Q: What surface does the binder cover? The target is a barstar family protein from an unclassified Crossiella, and the binder is a nanobody.

Target: MTAVEHVVDGSELRTKRAVLQAFARALSFPDYFGANLDALYDCLTDLSWLPDGAHRLHWTHAEVLRRSDPAAFAGISEVLADAVAANPRLTVQVSA

Starting design: EVQLVESGGGLVQAGGSLRLSCVASGIEVDLSQLAWYRQPPGNERDWVATITVDSTNYADSVKGRFTVSRDNAKNTLYLQMNSLEPEDTATYYCWDAFNQIWGQGTLVTVSS

Predicted structure:
Amino acid sequence: MTAVEHVVDGSELRTKRAVLQAFARALSFPDYFGANLDALYDCLTDLSWLPDGAHRLHWTHAEVLRRSDPAAFAGISEVLADAVAANPRLTVQVSA
Amino acid sequence: EVQLVESGGGLVQAGGSLRLSCVASGIEVDLSQLAWYRQPPGNERDWVATITVDSTNYADSVKGRFTVSRDNAKNTLYLQMNSLEPEDTATYYCWDAFNQIWGQGTLVTVSS
Repeated sequence: MTAVEHVVDGSELRTKRAVLQAFARALSFPDYFGANLDALYDCLTDLSWLPDGAHRLHWTHAEVLRRSDPAAFAGISEVLADAVAANPRLTVQVSA
Repeated sequence: EVQLVESGGGLVQAGGSLRLSCVASGIEVDLSQLAWYRQPPGNERDWVATITVDSTNYADSVKGRFTVSRDNAKNTLYLQMNSLEPEDTATYYCWDAFNQIWGQGTLVTVSS
């Protein structure tokens, strides 16, 4: 079964809010998404609005956030890992 | 394709040391959340240690004896195991949280 790919180009995303907003656009989060880590977890563990089957989130140039806001990078990474563990429909790739 | 390949297992006497390696491809270990698990014979897999981008964490049973580290240039995760006990006998697995992928495992046998 082939996963649907959702790409976030991180090359100009230097803040937590910018990255979270980009995730929201790439994965079509509901309008109530508040651009915080708890909201990110809730949406990633849901995904009921997306087509049935597997979904893969690919965050490219993620080192841009890592350099500009290392604490945000660490927090987002932890939520991504937790969400993948809780939602078998989701996998993640993070690349430089 | 993501692959994790463990190595370094073997037979060691109690009190001895081993270093396990997990060579990764298709991911960058310095951007990943990786873990070591172990499966004692006839038992379920148990968590051993996790390394994230900014922290390391250990199960109580191995804390102080095991150290996880990585070498980004070789894209490799390590588990240094000291003061080994027979209860550490298990197949050790490397695991990638983002892709939910296991390596093939490497067997560690600790004799008394």

A: It covers a helical face, including target Phe73, Leu80, Ala81 and Val84, and the neighbouring strand around Val92 and Val94. Target Arg56 and Arg66 add positive charge to this largely nonpolar patch. Numbering is sequential along each chain and follows no antibody scheme. All structures and outcomes here are computed predictions, plausible but untested by experiment.

Q: What does Phe98His/Gln100Arg do to the binder?

A: In CDR3, Phe98 lies against target Ser77, Leu80, Ala81, Val92 and Val94, with a backbone hydrogen bond to Val92, while Gln100 rests on Val84. The variant ranks far worse than the start and has no reliable placement. Polar histidine probably suits this greasy patch poorly, though the arginine may contribute.

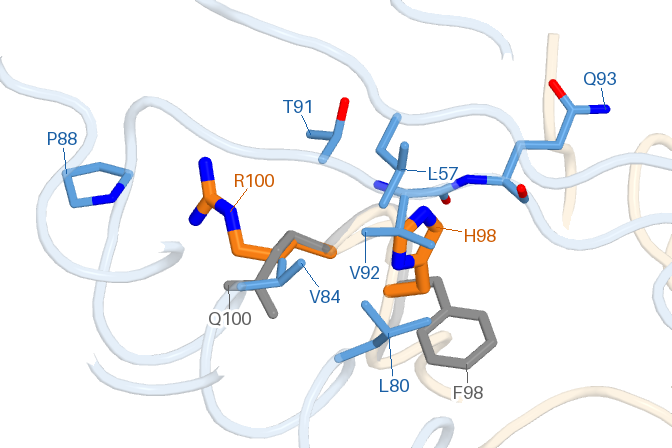
Phe98His/Gln100Arg is overlaid on the starting pose, with old side chains gray, new ones orange and target residues, including Leu80, Val84 and Val92, blue. Each close-up shows one of several predicted models, with close polar atoms joined by dashes; the text counts only contacts that most of the models share.

Q: And Leu31Asn?

A: Leu31, in CDR1, touches target Phe73, Ser95 and Ala96. Predicted binding is much weaker, and no dependable pose emerges. Asparagine is similar in size but polar, which suggests that this spot needs a hydrophobic group.

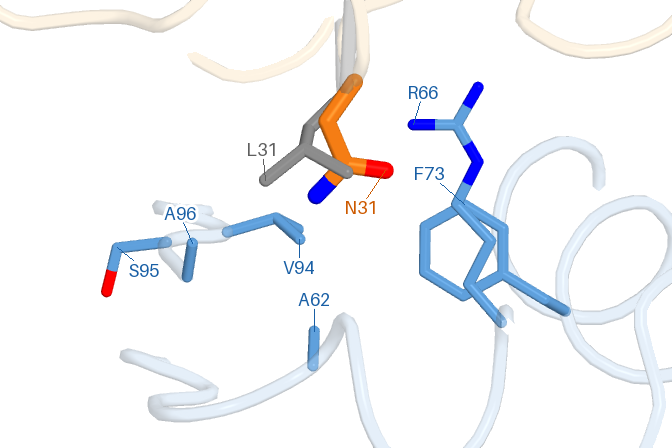
Leu31Asn is overlaid on the starting pose near target Phe73, Ser95 and Ala96.

Q: What about Leu31Phe/Gln100Lys?

A: This replaces the same leucine and the glutamine on target Val84. It comes out far ahead in the prediction and becomes the working design, the basis for further edits and comparisons. Phe31 reaches target Ala62, Glu63, Arg66, Phe73, Val94 and Ala96. Lys100 lies along Val84 and Thr91 and hydrogen-bonds to the backbone of Val84, Asn87 and Leu90. The backbone of binder Gly26 also gains a hydrogen bond to target Gln93. The ring plausibly fills its site better, but this variant cannot divide the credit.

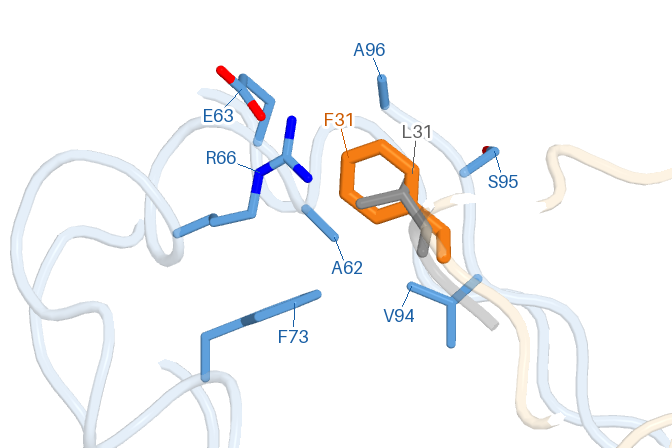
Leu31Phe is shown among target Ala62, Glu63, Arg66, Phe73 and Val94.

Q: How does Ile27Val/Val53Ile fare?

A: Ile27 in CDR1 only grazes target Gln93, while Val53 in CDR2 sits against Phe73, Ala74 and Ser77. The pair ranks worse. Val27 still grazes Gln93, but Ile53 keeps only Phe73. The longer side chain may fit the helix less well, although neither edit appears alone.

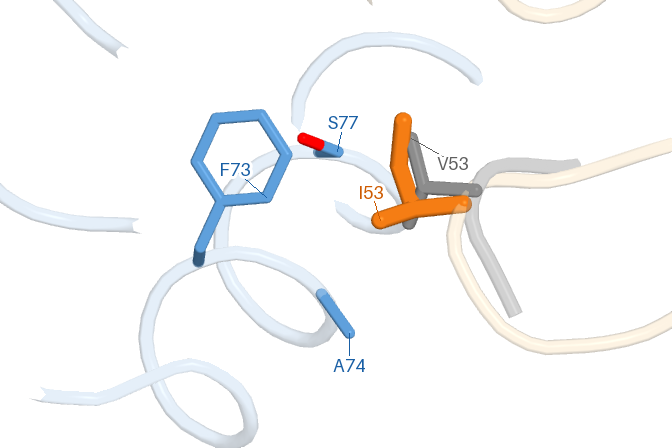
Val53Ile is shown beside target Phe73, Ala74 and Ser77.

Q: What happens with Phe31Pro?

A: It removes the ring nestled among target Arg66, Phe73 and Val94. The edit is predicted to be severely damaging, leaving the binder's placement uncertain. Proline probably cannot fill that space and may also distort the loop.

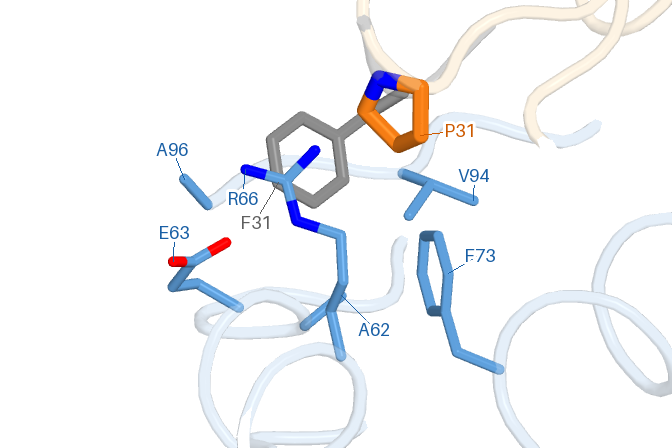
Phe31Pro is overlaid on the earlier pose near target Arg66, Phe73 and Val94.

Q: And Phe98Trp?

A: Phe98 now contacts target Leu80, Ala81, Val92 and Val94. The variant is predicted to bind much worse. Tryptophan keeps those contacts and the backbone bond, and adds Ser77. However, binder Gln33 loses target Ala81, and binder Val53 and Asp54 lose Ala74, so the larger ring may push the neighbouring loops off the helix.

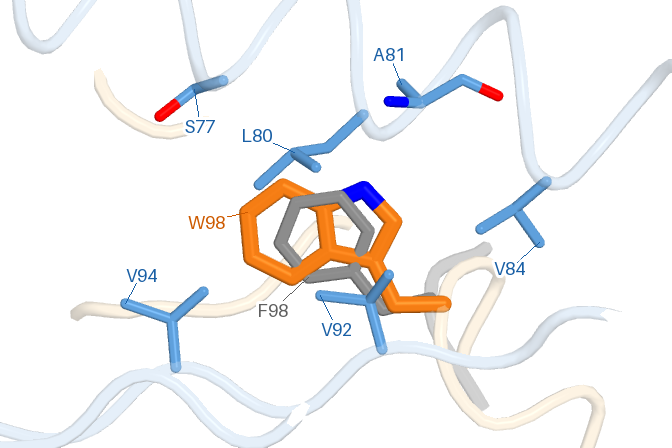
Phe98Trp is shown with target Ser77, Leu80, Ala81, Val92 and Val94.

Q: What does Asp30Val do?

A: Asp30, in CDR1, makes only glancing contact with target Arg66. The variant falls far behind in the prediction. Val30 has no consistent partner, binder Glu28 loses target Ser95, and binder Val53 loses Ser77. The aspartate may attract the arginine or support the loop's shape.

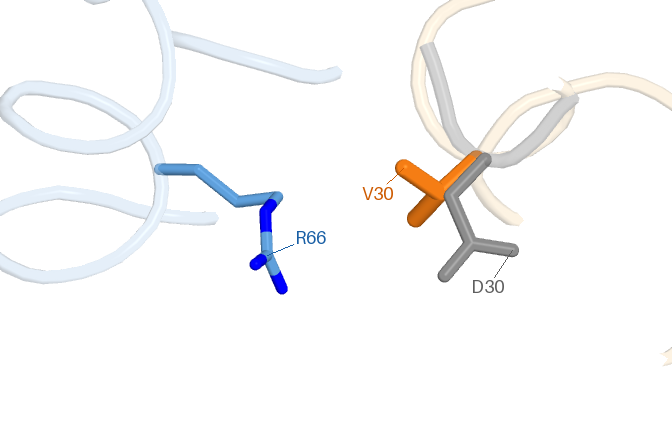
Asp30Val is shown near target Arg66.

Q: How about Gly26Leu/Phe31Trp?

A: In CDR1, Gly26 bonds through its backbone to target Gln93, and Phe31 occupies the site by Phe73. Together the edits rank far worse. Leu26 retains the bond, Trp31 adds target Ser95, and binder Val53 and Asp54 gain contacts with Arg66, the latter a salt bridge. Yet Val53 leaves target Ala74 and Ser77, and binder Gln33 leaves Ala81. Extra bulk may shift the binder, or losing glycine may strain the loop.

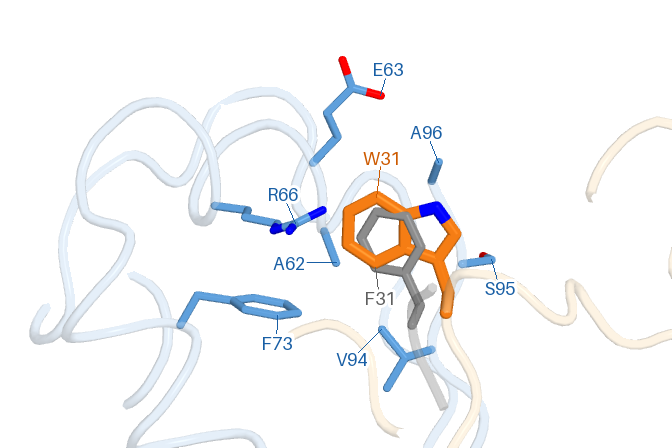
Phe31Trp is shown among target Arg66, Phe73, Val94 and Ser95.

Q: And Ser55Lys?

A: Ser55, in CDR2, has no lasting contact with the target. The edit is predicted to be advantageous and joins the working design. Lys55 just reaches target Glu78, so attraction between opposite charges is a likely reason.

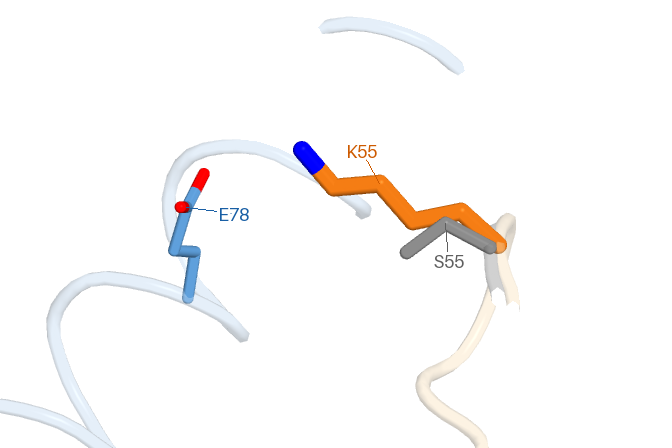
Ser55Lys is shown near target Glu78.

Q: What about Asn99Leu?

A: Asn99, in CDR3, hydrogen-bonds to target Arg56. Predicted binding is stronger, and this edit is carried forward too. Leu99 gives up that bond and settles against target Val92 and Gln93. Covering the strand may be worth more than a hydrogen bond for which water competes.

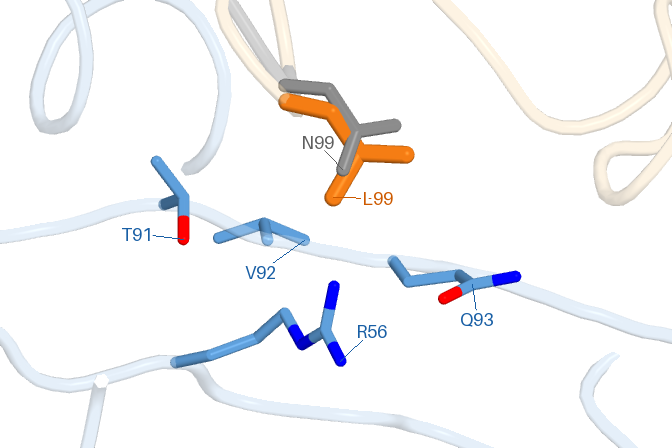
Asn99Leu is shown with target Arg56, Val92 and Gln93.

Q: How does Phe98Leu compare?

A: The ring being replaced spans target Leu80, Ala81, Val92 and Val94. This variant ranks worse. Leucine preserves the backbone bond and most of the packing but misses Val94, so it appears a little too small for the site.

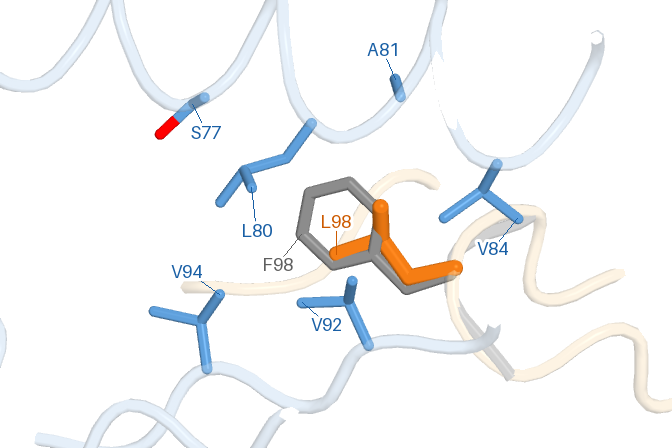
Phe98Leu is shown among target Leu80, Ala81, Val92 and Val94.

Q: What happens with Lys100Met?

A: Lys100 bonds to the target backbone at Val84, Asn87 and Leu90 and lies against Val84 and Thr91. The edit is predicted to be tolerated, ranking about the same, and the working design keeps lysine. Met100 touches only Val84, and binder Leu99 loses its strand contacts. These losses do not explain the unchanged result, though perhaps a long side chain on Val84 is enough.

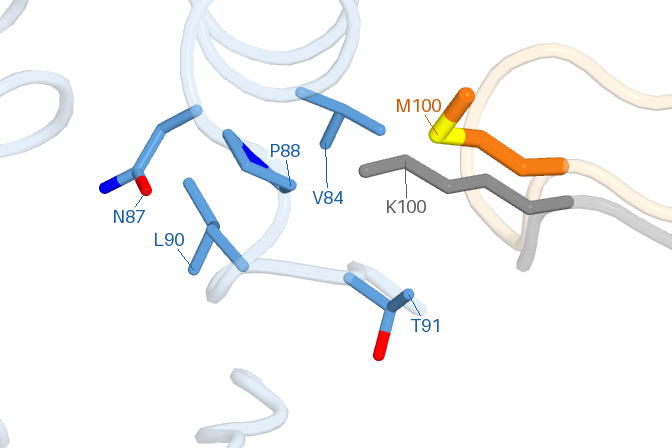
Lys100Met is shown beside target Val84, Asn87, Leu90 and Thr91.

Q: And Phe31Lys/Lys100Met?

A: This changes both the ring by target Phe73 and the lysine by Val84. The variant is predicted to bind far worse, with no trustworthy pose. Since Lys100Met alone is tolerated, the likely cause is putting a charge at position 31, in a largely nonpolar site near positive target Arg66.

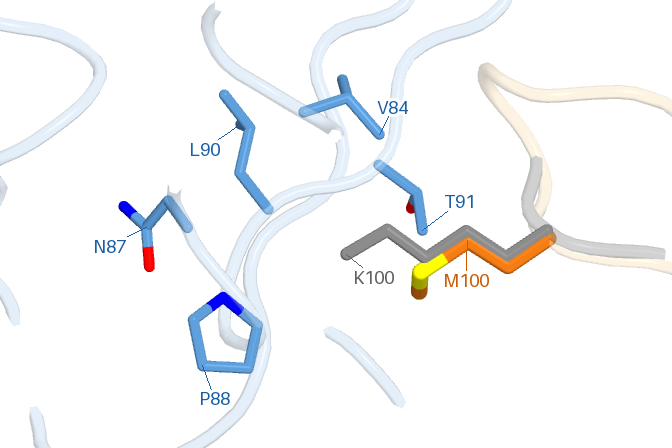
Lys100Met from this pair is overlaid on the earlier pose near target Val84, Asn87 and Thr91.

Q: What does Leu99Lys do?

A: Leu99 covers target Val92 and Gln93. The variant comes out behind in the prediction. Lys99 loses that packing and sits near target Arg56, where the like charges probably repel.

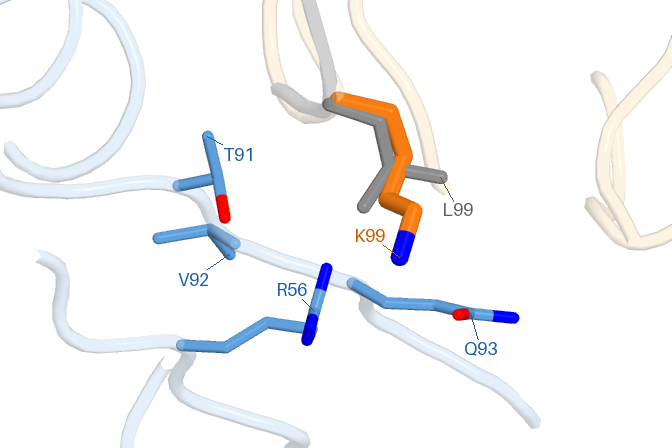
Leu99Lys is shown with target Arg56, Val92 and Gln93.

Q: How about Phe31Gly/Asp54Tyr?

A: Phe31 lies among target Arg66, Phe73 and Val94, and Asp54 in CDR2 touches Ala74. Predicted binding is far weaker. Tyr54 still meets Ala74, but Gly31 merely brushes Arg66 and Val94, and binder Val53 and Leu99 lose some packing. The emptied ring site is the likeliest cause, though tyrosine may share the blame.

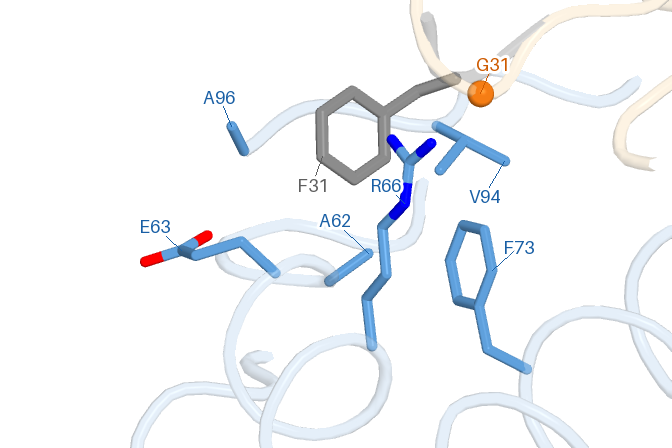
Phe31Gly is shown among target Arg66, Phe73 and Val94.

Q: And Phe31His?

A: This swaps the ring against target Phe73 and Val94 for a smaller, polar one. It ranks much worse, and the binder has no convincing placement. Aromatic character alone seems insufficient without a hydrophobic surface.

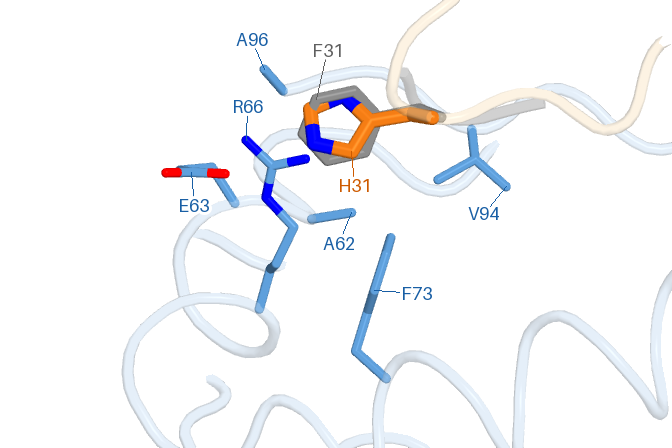
Phe31His is overlaid on the earlier pose near target Ala62, Phe73 and Val94.

Q: What about Ala97Met/Lys100Ala?

A: Ala97, in CDR3, skims target Val84, while Lys100 engages Val84, Asn87, Leu90 and Thr91. The pair is predicted to be highly damaging. Met97 meets target Ala81, but Ala100 holds no contact. Binder Gln33 gains a bond to the backbone of target Ser77, and binder Asp54 loses Ala74. Lost reach at 100 or crowding at 97 could be responsible.

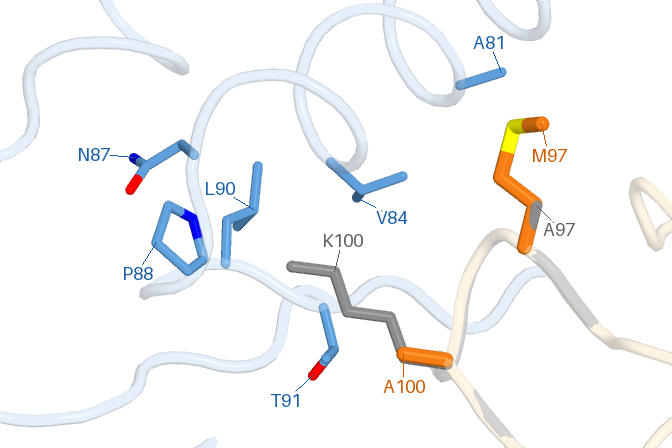
Ala97Met/Lys100Ala is shown with target Ala81, Val84, Asn87 and Thr91.

Q: How does Phe98Trp/Lys100Asp fare?

A: Phe98 sits between the target's helix and strand, and Lys100 bonds to its backbone around Asn87. This variant lands far behind in the prediction. Trp98 again adds target Ser77, Asp100 finds no stable partner, and binder Leu99 loses Gln93. Aspartate cannot donate hydrogen bonds as lysine does, but tryptophan alone already ranks far worse, so the aspartate's share is unclear.

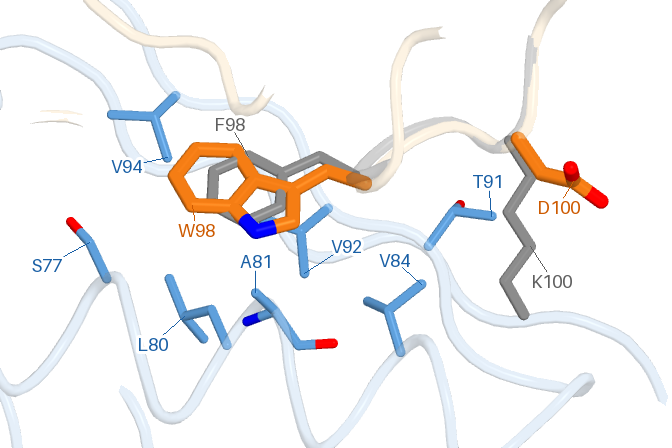
Phe98Trp/Lys100Asp is shown with target Leu80, Val84, Thr91 and Val92.

Q: And Phe31Leu?

A: This restores the starting residue where the ring touches target Ala62, Glu63, Arg66, Phe73, Val94 and Ala96. It is predicted to bind worse. Leucine picks up Ser95 but loses Ala62, Glu63 and Val94, and binder Gly26 loses its bond to Gln93. This isolates a benefit of phenylalanine, probably from filling the site more fully.

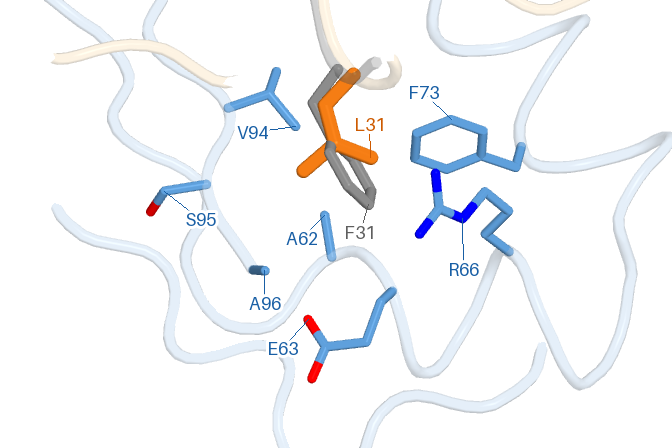
Phe31Leu is shown among target Ala62, Glu63, Phe73 and Val94.

Q: Which design ranks best overall?

A: The one carrying Leu31Phe/Ser55Lys/Asn99Leu/Gln100Lys. It ranks far better than the start, and its interface is predicted with confidence.

Final design: EVQLVESGGGLVQAGGSLRLSCVASGIEVDFSQLAWYRQPPGNERDWVATITVDKTNYADSVKGRFTVSRDNAKNTLYLQMNSLEPEDTATYYCWDAFLKIWGQGTLVTVSS

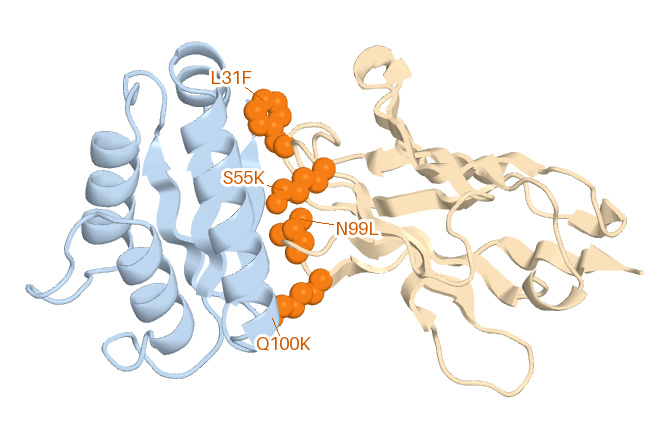
The whole complex is shown with the target pale blue, the binder pale orange and the side chains from Leu31Phe/Ser55Lys/Asn99Leu/Gln100Lys as orange spheres.

Q: What does this target want from a binder?

A: The predictions favor phenylalanine anchors at binder positions 31, beside target Phe73, and 98, between Leu80 and the strand. Leucine ranks worse at either, and every variant placing tryptophan or a polar residue there ranks far worse, as do those with proline or glycine at 31.

Around the anchors, they favor nonpolar Leu99 on the strand, avoiding positive charge near target Arg56, and a long side chain at 100, lysine or methionine, against Val84. Compact Val53 appears to suit the helix, though that evidence comes from a paired edit. At the edges they favor complementary charges: in the final model, binder Asp30 and Lys55 form salt bridges with target Arg66 and Glu78, respectively.